Target, the DNA-binding domain-containing protein of the methylated-DNA-[protein]-cysteine S-methyltransferase family, from Actinomycetes: MASNDDYAESVLSVVERIPPGRVMTYGAIAEYLGAGGPRQVGSVMSHYGGPVPWHRVVNASGRVVPGHEQEALRRLREEGTPLRGDRVNLREALWWPDESDR

Starting antibody Fv: VH: QVQLVQSGAEVKKPGASVKVSCKAFGYTFTLHAIHWVRQAPGQGLEWVGWITPIFGNTNYAQKFQGRVTMTRDTSISTAYMELSRLRSDDTAVYYCARSNPDHNALDIWGQGTMVTVSS VL: DIQMTQSPSSVSASVGDRVTIACRASESVDENLNWYQQRPGKAPQLLIYAADYLESGVPSRFSGSGSGTDFTLTINSLQPEDFATYYCQQHDDRPRTFGGGTKLEIK

Predicted complex (target, then binder):
């Protein structure tokens, strides 16, 4: 059986690769991996996301992680991430790993 | 122009399999997941699953697990859905649709493929 | 599975009316909710993503609202081309699930 540790490691590995100034949505991470959905990715980030650039993961409307909004936005601004108010401008900031990243 | 073009209608007997193709045009095929959604006559939409073309990873709705296989051929920008052990309640229009990673919604849909299962 | 309940199942309205369609999730889906329009004999088309963002090219008379479990689609100043069936869809958890649809008929 696939373990929660295997899935969590896959999610964190993707998040670690998001460059400064770019983001992924929870749903995009799940679709890239072919497993889970925004809920499962969010659970991984909540439990294990501390050592990775968690501020670069946002929801489908570009909102940062609830409960850590000030810190997430501060980091995103320092990295030059395109923002519109308190939301990431996904059209400009969305990052997607290419084939060479395997 | 971005579009998805599906293979033609199929008529099958119970117990058979069907394989529907979905060819992508006008965008980089490997950058978008392809979802499959079906609609029985006069009924609503039902999600079947998705495939990520870059690695071929798949995610199926539980009710189809074991009967559905989704594949792709990146050299011709084409996704496939195969459904086996068909029964009459599999009669439906089967759509492929592209996921937009900007907002995770299905922004481009194929024209649909009617699959009819009758004895 | 997250159950999506739409109401009403059908509605008749006149051109120029304001129509509101409801969608309720059996558990929270946050803002992970989309709306699709399906005209008779056609594939669905995306209207709204992330509960309240209009897809490119969608007329501003369409709007969405809500988060968590309760969502609405509103059409202001209904037009003849809005005759269609409307579906909500959650994508928070597998499987992605659709509401049962709301058929809008123009008087």
């Amino acid at each position: 059986m696939a373990s929660n540790d295997d899935y969590a490691e896959s999610v964190l590995s993707v998040v670690e690769r998001i460059p400064p100034g770019r983001v992924m949505t929870y749903g995009a991470i799940a679709e890239y991996l072919g497993a889970g959905g925004p809920r499962q990715v969010g659970s991984v980030m909540s439990h294990y996301g501390g050592p990775v650039p968690w501020h670069r993961v946002v929801n489908a409307s570009g909102r940062v992680v609830p409960g850590h909004e000030q810190e997430a936005l501060r980091r995103l601004r320092e990295e030059g991430t395109p923002l519109r108010g308190d939301r990431v401008n996904l059209r400009e900031a969305l990052w997607w790993p290419d084939e060479s990243d395997r | 122009q971005v579009q998805l073009v599906q293979s033609g209608a199929e008529v099958k007997k119970p117990g058979a399999s069907v394989k529907v193709s979905c060819k992508a045009f006008g965008y980089t095929f490997t950058l978008h997941a392809i979802h499959w959604v079906r609609q029985a006559p006069g009924q609503g939409l039902e999600w079947v699953g998705w495939i990520t073309p870059i690695f071929g990873n798949t995610n199926y709705a539980q009710k189809f697990q074991g009967r559905v296989t989704m594949t792709r051929d990146t050299s011709i920008s084409t996704a496939y859905m195969e459904l086996s052990r068909l029964r009459s309640d599999d009669t439906a229009v089967y759509y492929c649709a592209r996921s937009n990673p900007d907002h995770n919604a299905l922004d481009i849909w194929g024209q649909g493929t009617m699959v009819t299962v009758s004895s | 599975d997250i159950q999506m309940t739409q109401s009403p199942s059908s509605v008749s309205a006149s051109v120029g009316d304001r129509v509101t369609i409801a969608c309720r999730a059996s558990e929270s889906v946050d803002e992970n909710l989309n709306w699709y329009q399906q005209r008779p004999g056609k594939a669905p088309q995306l209207l709204i993503y992330a509960a309240d963002y209009l897809e490119s090219g969608v007329p501003s008379r369409f709007s969405g609202s809500g988060s968590g479990t309760d969502f609405t689609l509103t059409i202001n100043s209904l037009q003849p081309e809005d005759f269609a069936t409307y579906y909500c869809q959650q994508h928070d958890d597998r499987p992605r699930t659709f509401g049962g649809g709301t058929k809008l008929e123009i008087k």

Antibody residues carry H: for the heavy chain or L: for the light chain and are numbered sequentially along each; target residues have no prefix. All structures and binding effects here are computed predictions, not experimental findings.

The site centers on the helix bearing E31 and Y32, the G34 to G37 loop after it, and the helical residues P38, R39 and Q40. The heavy chain surrounds E31 and reaches the loop holding L94, W96 and E99. The light chain meets R39 with acidic side chains and also touches the N59 to R63 loop.

When H:A33->R is introduced into the starting design, predicted binding is greatly weakened. The CDR-H1 alanine packs against E31, and the arginine variant cannot be placed reliably on the target. Although its charge complements glutamate, arginine probably lacks room here. The starting design remains the running best.

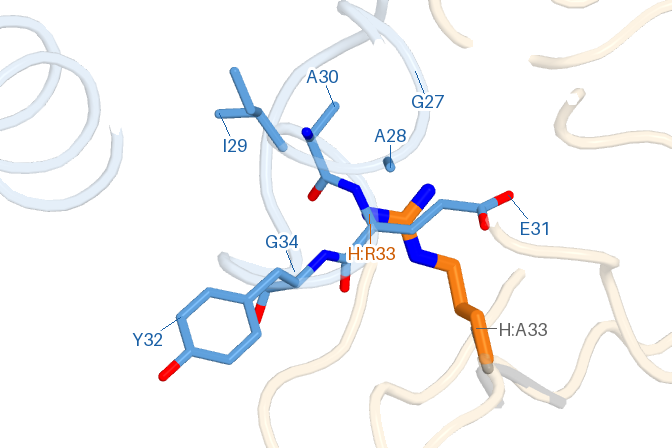
H:A33->R is overlaid on the starting pose near A30, E31 and Y32, with the old side chain gray, the new one orange and target residues blue. Dashes in these pictures mark polar contacts in a single prediction; the text follows the consensus of the predictions, so the two can differ.

The predicted effect of H:I54->W on binding, judged against the running best, is neutral. In CDR-H2, isoleucine rests against E99, whereas tryptophan only grazes Y32. H:T52 and H:N57 lose some packing, and H:N104 moves its hydrogen bond from T25 to the G27 backbone. The large ring appears to find little useful surface, and isoleucine stays.

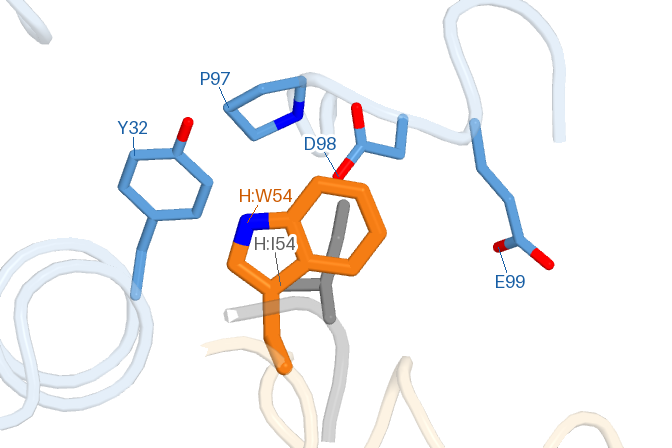
H:I54->W is shown with Y32, D98 and E99.

The modelled effect of L:N32->D on binding is neutral. Both similarly shaped side chains lie against P38 from CDR-L1, and the added charge finds no partner. H:W50 picks up contact with A30, but the mutation is not kept.

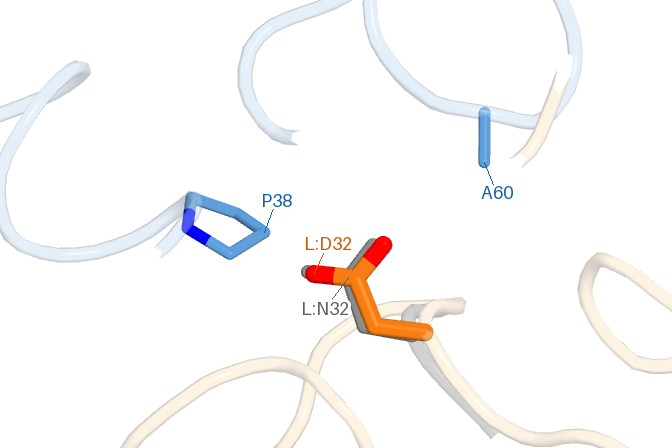
L:N32->D is shown with P38 and A60.

The L:R94->T variant is expected to bind more strongly than the running best. The CDR-L3 arginine has no lasting target contact, while threonine sits against G36. H:W50 gains packing on A30 and A35, and L:R96 trades its E31 salt bridge for a hydrogen bond to the G36 backbone. A short, uncharged side chain may let the antibody settle closer to this glycine-rich loop. The mutation is carried forward.

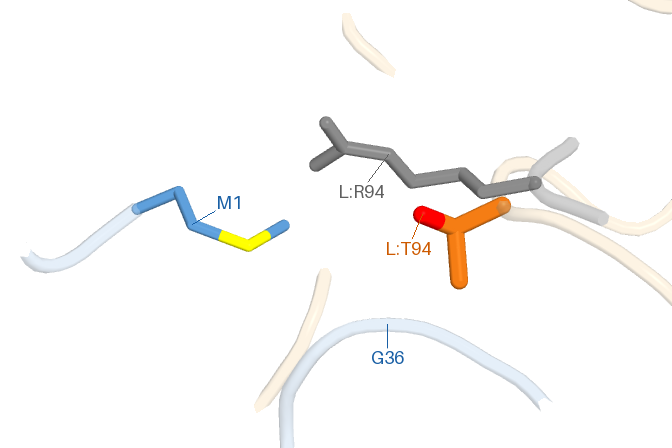
L:R94->T is shown with M1 and G36.

H:I54->F, applied to this binder, yields a looser binder in the prediction. Isoleucine now touches Y32, D98 and E99; phenylalanine keeps only D98, and neighboring H:F55 loses R102. Reduced packing may contribute, but bulk alone is no explanation, since tryptophan is tolerated in the earlier step. Isoleucine is retained.

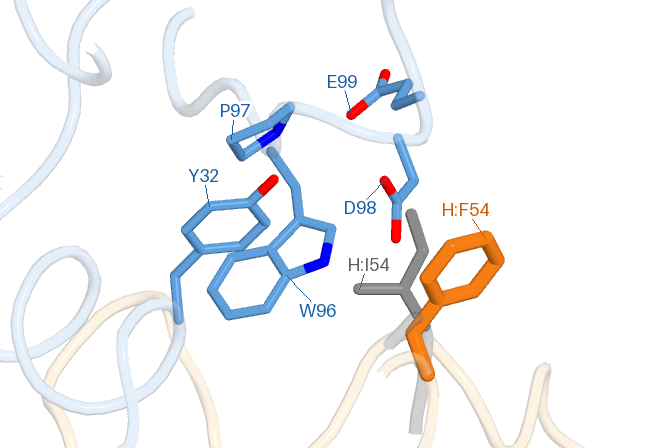
H:I54->F is shown with Y32, W96, D98 and E99.

When H:L31->K is introduced into the running best, predicted binding improves. Leucine and lysine both pack against W96 from CDR-H1, and the only other change is that L:T94 loses contact with G36, so the contacts do not explain the gain. Lysine may suit the acidic stretch just beyond W96, although no salt bridge appears. This variant becomes the running best.

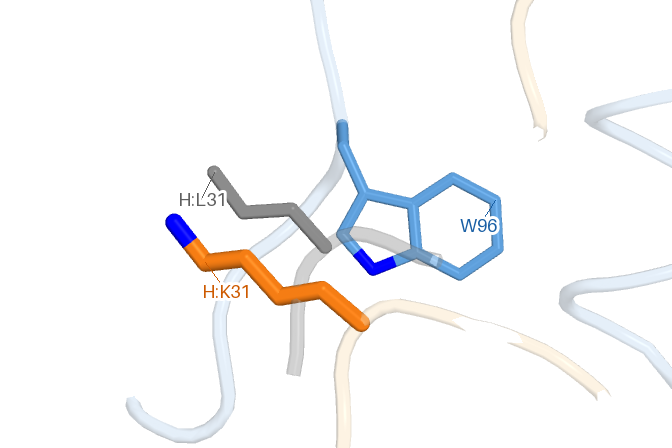
H:L31->K is shown with W96.

The computed effect of H:W50->K on binding, judged against the running best, is a reduction. The CDR-H2 tryptophan covers E31, G34 and A35. Lysine keeps G34 and forms a salt bridge with E31, as does L:R96, but A35 is released and H:A33 no longer touches E31. Charge pairing seems a poor substitute for a broad ring lying across the end of the helix. Tryptophan stays.

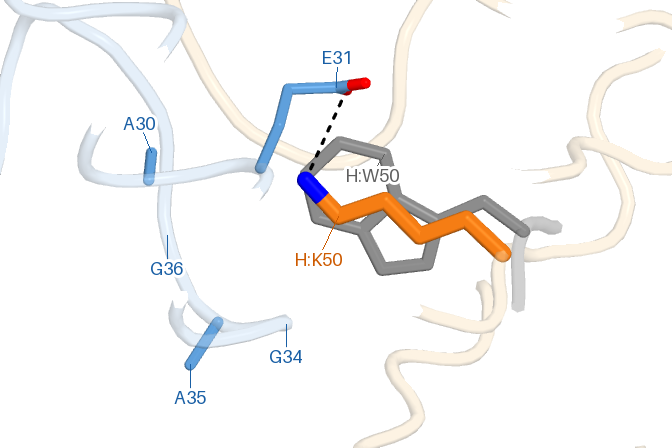
H:W50->K is shown with E31, G34 and A35.

The predicted effect of H:N57->S on binding is neutral. The CDR-H2 asparagine hydrogen-bonds to the L33 backbone, while the shorter serine only brushes L33 and G34. That bond appears to contribute little in this setting, and the running best is unchanged.

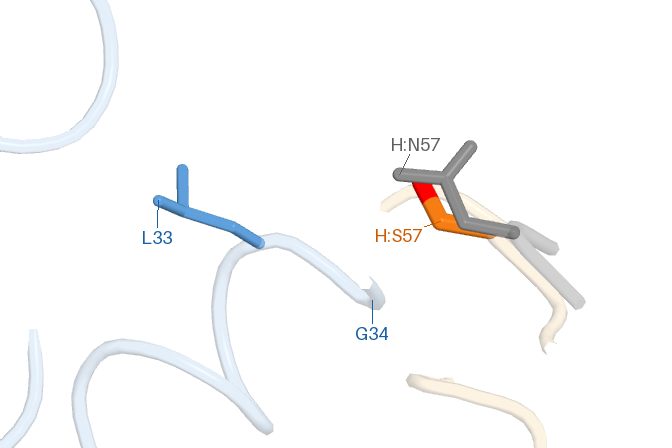
H:N57->S is shown with L33 and G34.

The H:F55->M variant is expected to bind on par with the running best. Phenylalanine in CDR-H2 contacts Y32 and R102; methionine keeps Y32, and H:N57 adds packing against L33. One hydrophobic side chain seems to serve about as well as the other, and methionine is not adopted.

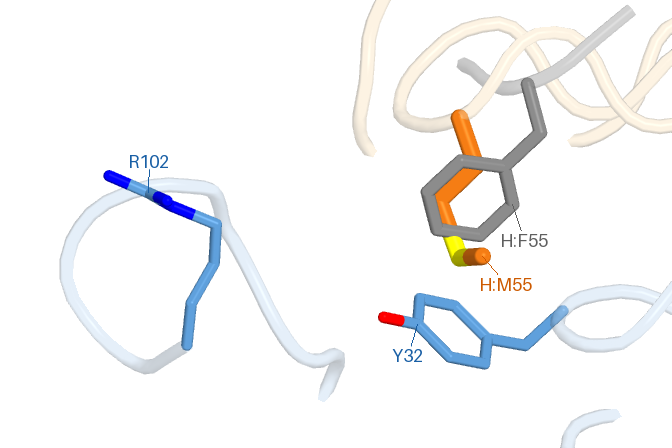
H:F55->M is shown with Y32 and R102.

H:I54->H yields a binder modelled as equivalent to the running best. Histidine lies against E99, just as isoleucine does in this background. None of the rings tried here improves on isoleucine, which remains.

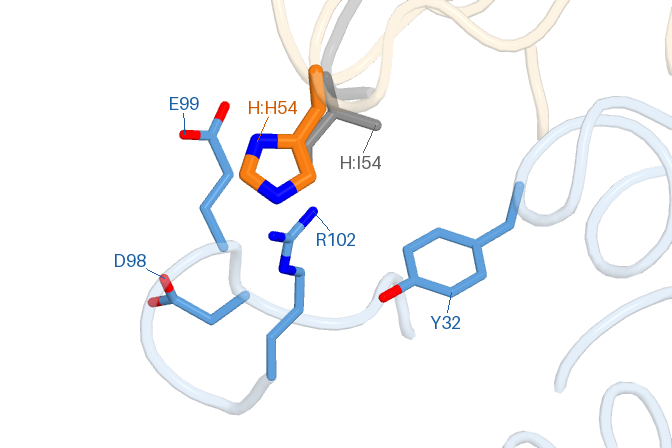
H:I54->H is shown with Y32, D98, E99 and R102.

When H:F55->N is introduced into the running best, predicted binding improves greatly. Packing against Y32 and R102 gives way to a hydrogen bond with the Y32 backbone. Around it, H:W50 gains a hydrogen bond to the E31 backbone, H:N57 gains one to the Y32 backbone, and H:T52 reaches W96.

Carbonyls in the last turn of a helix often lack partners within that helix, and a small amide can supply one. This may draw CDR-H2 into a closer fit, and would explain why hydrophobic methionine brings no such benefit. The mutation is carried forward.

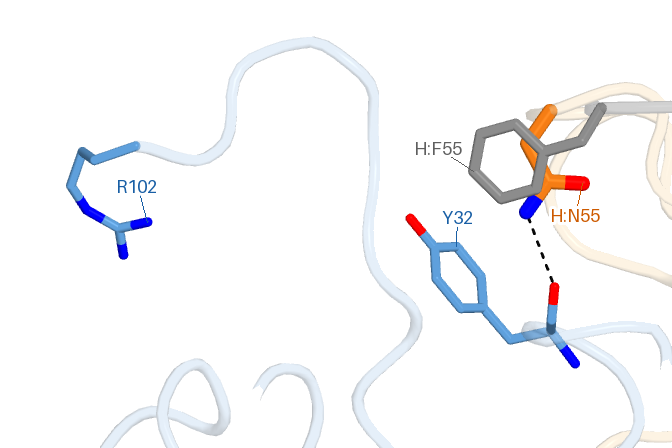
H:F55->N is shown with Y32 and R102.

The predicted effect of H:D102->T, judged against the new running best, is neutral. The CDR-H3 aspartate touches L90, and threonine touches both L90 and L94. Neither the charge nor the extra packing appears decisive, so aspartate stays.

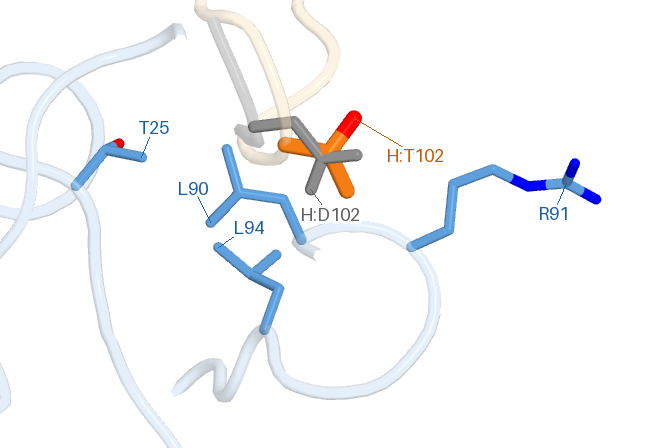
H:D102->T is shown with T25, L90, R91 and L94.

The computed effect of L:R96->Q on binding is neutral. The CDR-L3 arginine hydrogen-bonds to the G36 backbone, whereas glutamine holds no persistent contact. Heavy-chain contacts shift too: H:W50 exchanges A35 for A30, H:T52 gains E31, H:I54 loses E99, and H:N59 packs against G34 instead of hydrogen-bonding to it. These changes may offset one another. Arginine is retained.

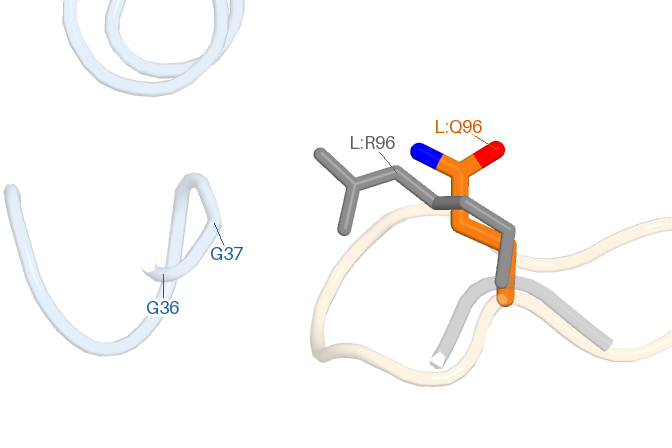
L:R96->Q is shown with G36 and G37.

The H:N104->V variant is expected to bind about as well as the running best. The CDR-H3 asparagine hydrogen-bonds to E31 and to the backbone of G27 and A28. Valine gives up these bonds but preserves the packing on G27 and E31. Fit may matter more than polarity here, perhaps because the bonds only repay the cost of removing water from the amide. The mutation is not kept.

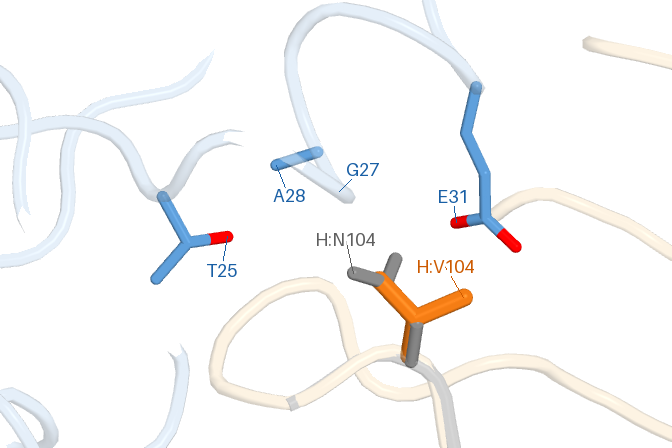
H:N104->V is shown with T25, G27, A28 and E31.

L:D93->T, applied to this binder, yields predicted binding equivalent to the running best. Threonine in CDR-L3 loses the salt bridge to R39 but still packs against it and hydrogen-bonds to Q40. The charge may be dispensable because L:E27 and L:D92 also pair with R39. Aspartate remains.

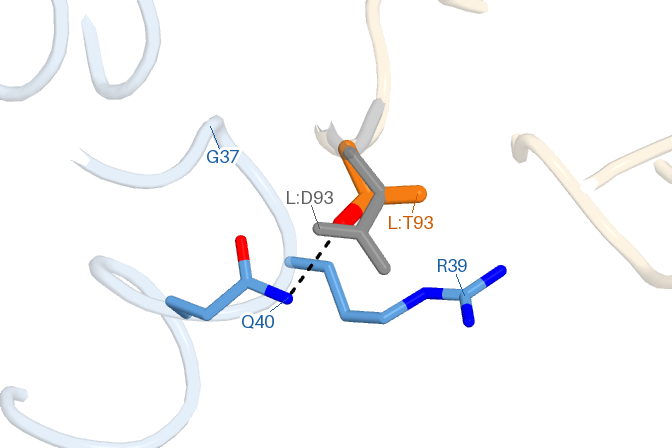
L:D93->T is shown with G37, R39 and Q40.

When L:S28->Q is introduced into the running best, modelled binding is essentially unchanged. This CDR-L1 position hydrogen-bonds to R39 through its own backbone with either residue, which probably explains the tolerance. L:A50 gains contact with S61 without evident benefit, and serine stays.

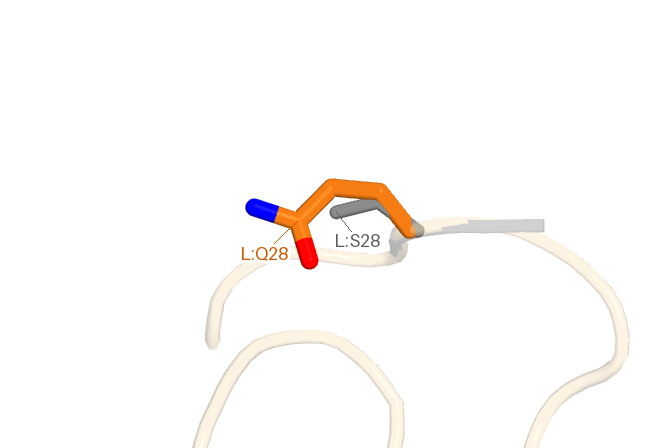
L:S28->Q is shown with no target residue near enough to draw.

The predicted effect of L:D93->P on binding, judged against the running best, is a reduction. Proline loses the aspartate's contacts with R39 and Q40. The salt bridges from L:E27 to R39 and from L:E31 to R63 also disappear, as does L:A50 packing on A60, although L:D30 now pairs with R39 and L:D92 touches P38. Since uncharged threonine is tolerated, the likelier causes are the lost packing and hydrogen bond, or a loop distorted by proline's constrained backbone. The mutation is dropped.

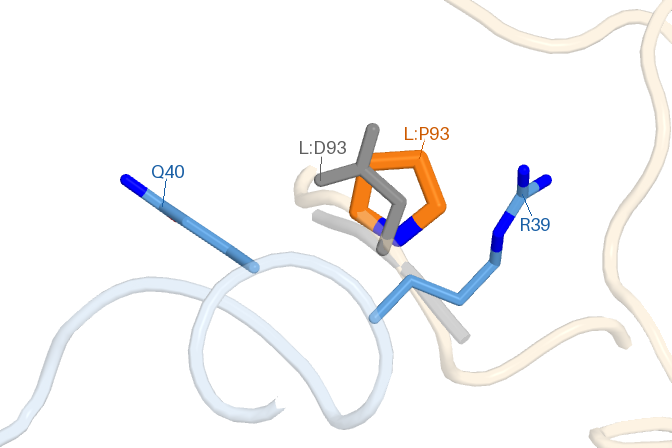
L:D93->P is shown with R39 and Q40.

The best design overall combines L:R94->T, H:L31->K and H:F55->N. It is predicted to bind far better than the start, with a confidently modelled interface.

Final antibody Fv: VH: QVQLVQSGAEVKKPGASVKVSCKAFGYTFTKHAIHWVRQAPGQGLEWVGWITPINGNTNYAQKFQGRVTMTRDTSISTAYMELSRLRSDDTAVYYCARSNPDHNALDIWGQGTMVTVSS VL: DIQMTQSPSSVSASVGDRVTIACRASESVDENLNWYQQRPGKAPQLLIYAADYLESGVPSRFSGSGSGTDFTLTINSLQPEDFATYYCQQHDDTPRTFGGGTKLEIK

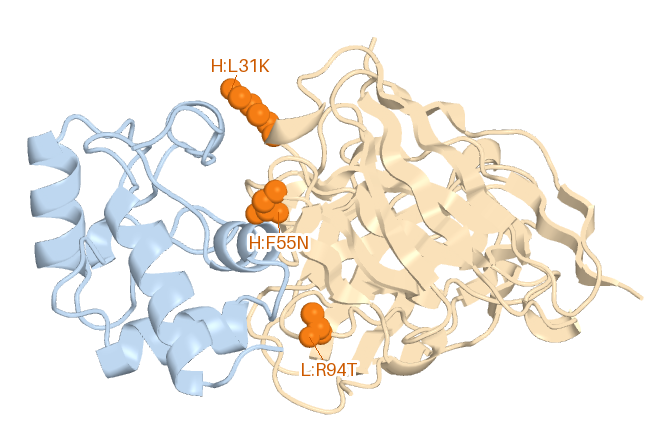
The final complex is shown with the target pale blue, the antibody pale orange and side chains that differ from the start as orange spheres.

Against this target, the predictions favor a close fit around E31 and hydrogen bonds to the backbone at the end of its helix. That means asparagine over a hydrophobic residue at H:55, a broad tryptophan at H:50 and a small residue at H:33, with H:H35 and H:S99, neither varied here, bonding to E31. They also favor lysine over leucine at H:31 beside W96, and threonine over arginine at L:94 beside G36. R39 is held by L:E27, L:D92 and L:D93, and the last can be aspartate or threonine, both of which pack against R39 and bond to Q40.

The substitutions tried at H:57, H:102, H:104, L:28, L:32 and L:96 are each predicted to be tolerated singly. The predictions argue against arginine at H:33, lysine at H:50, phenylalanine at H:54 and proline at L:93. In particular, they favor preserving the packing around E31 over replacing it with positive charge.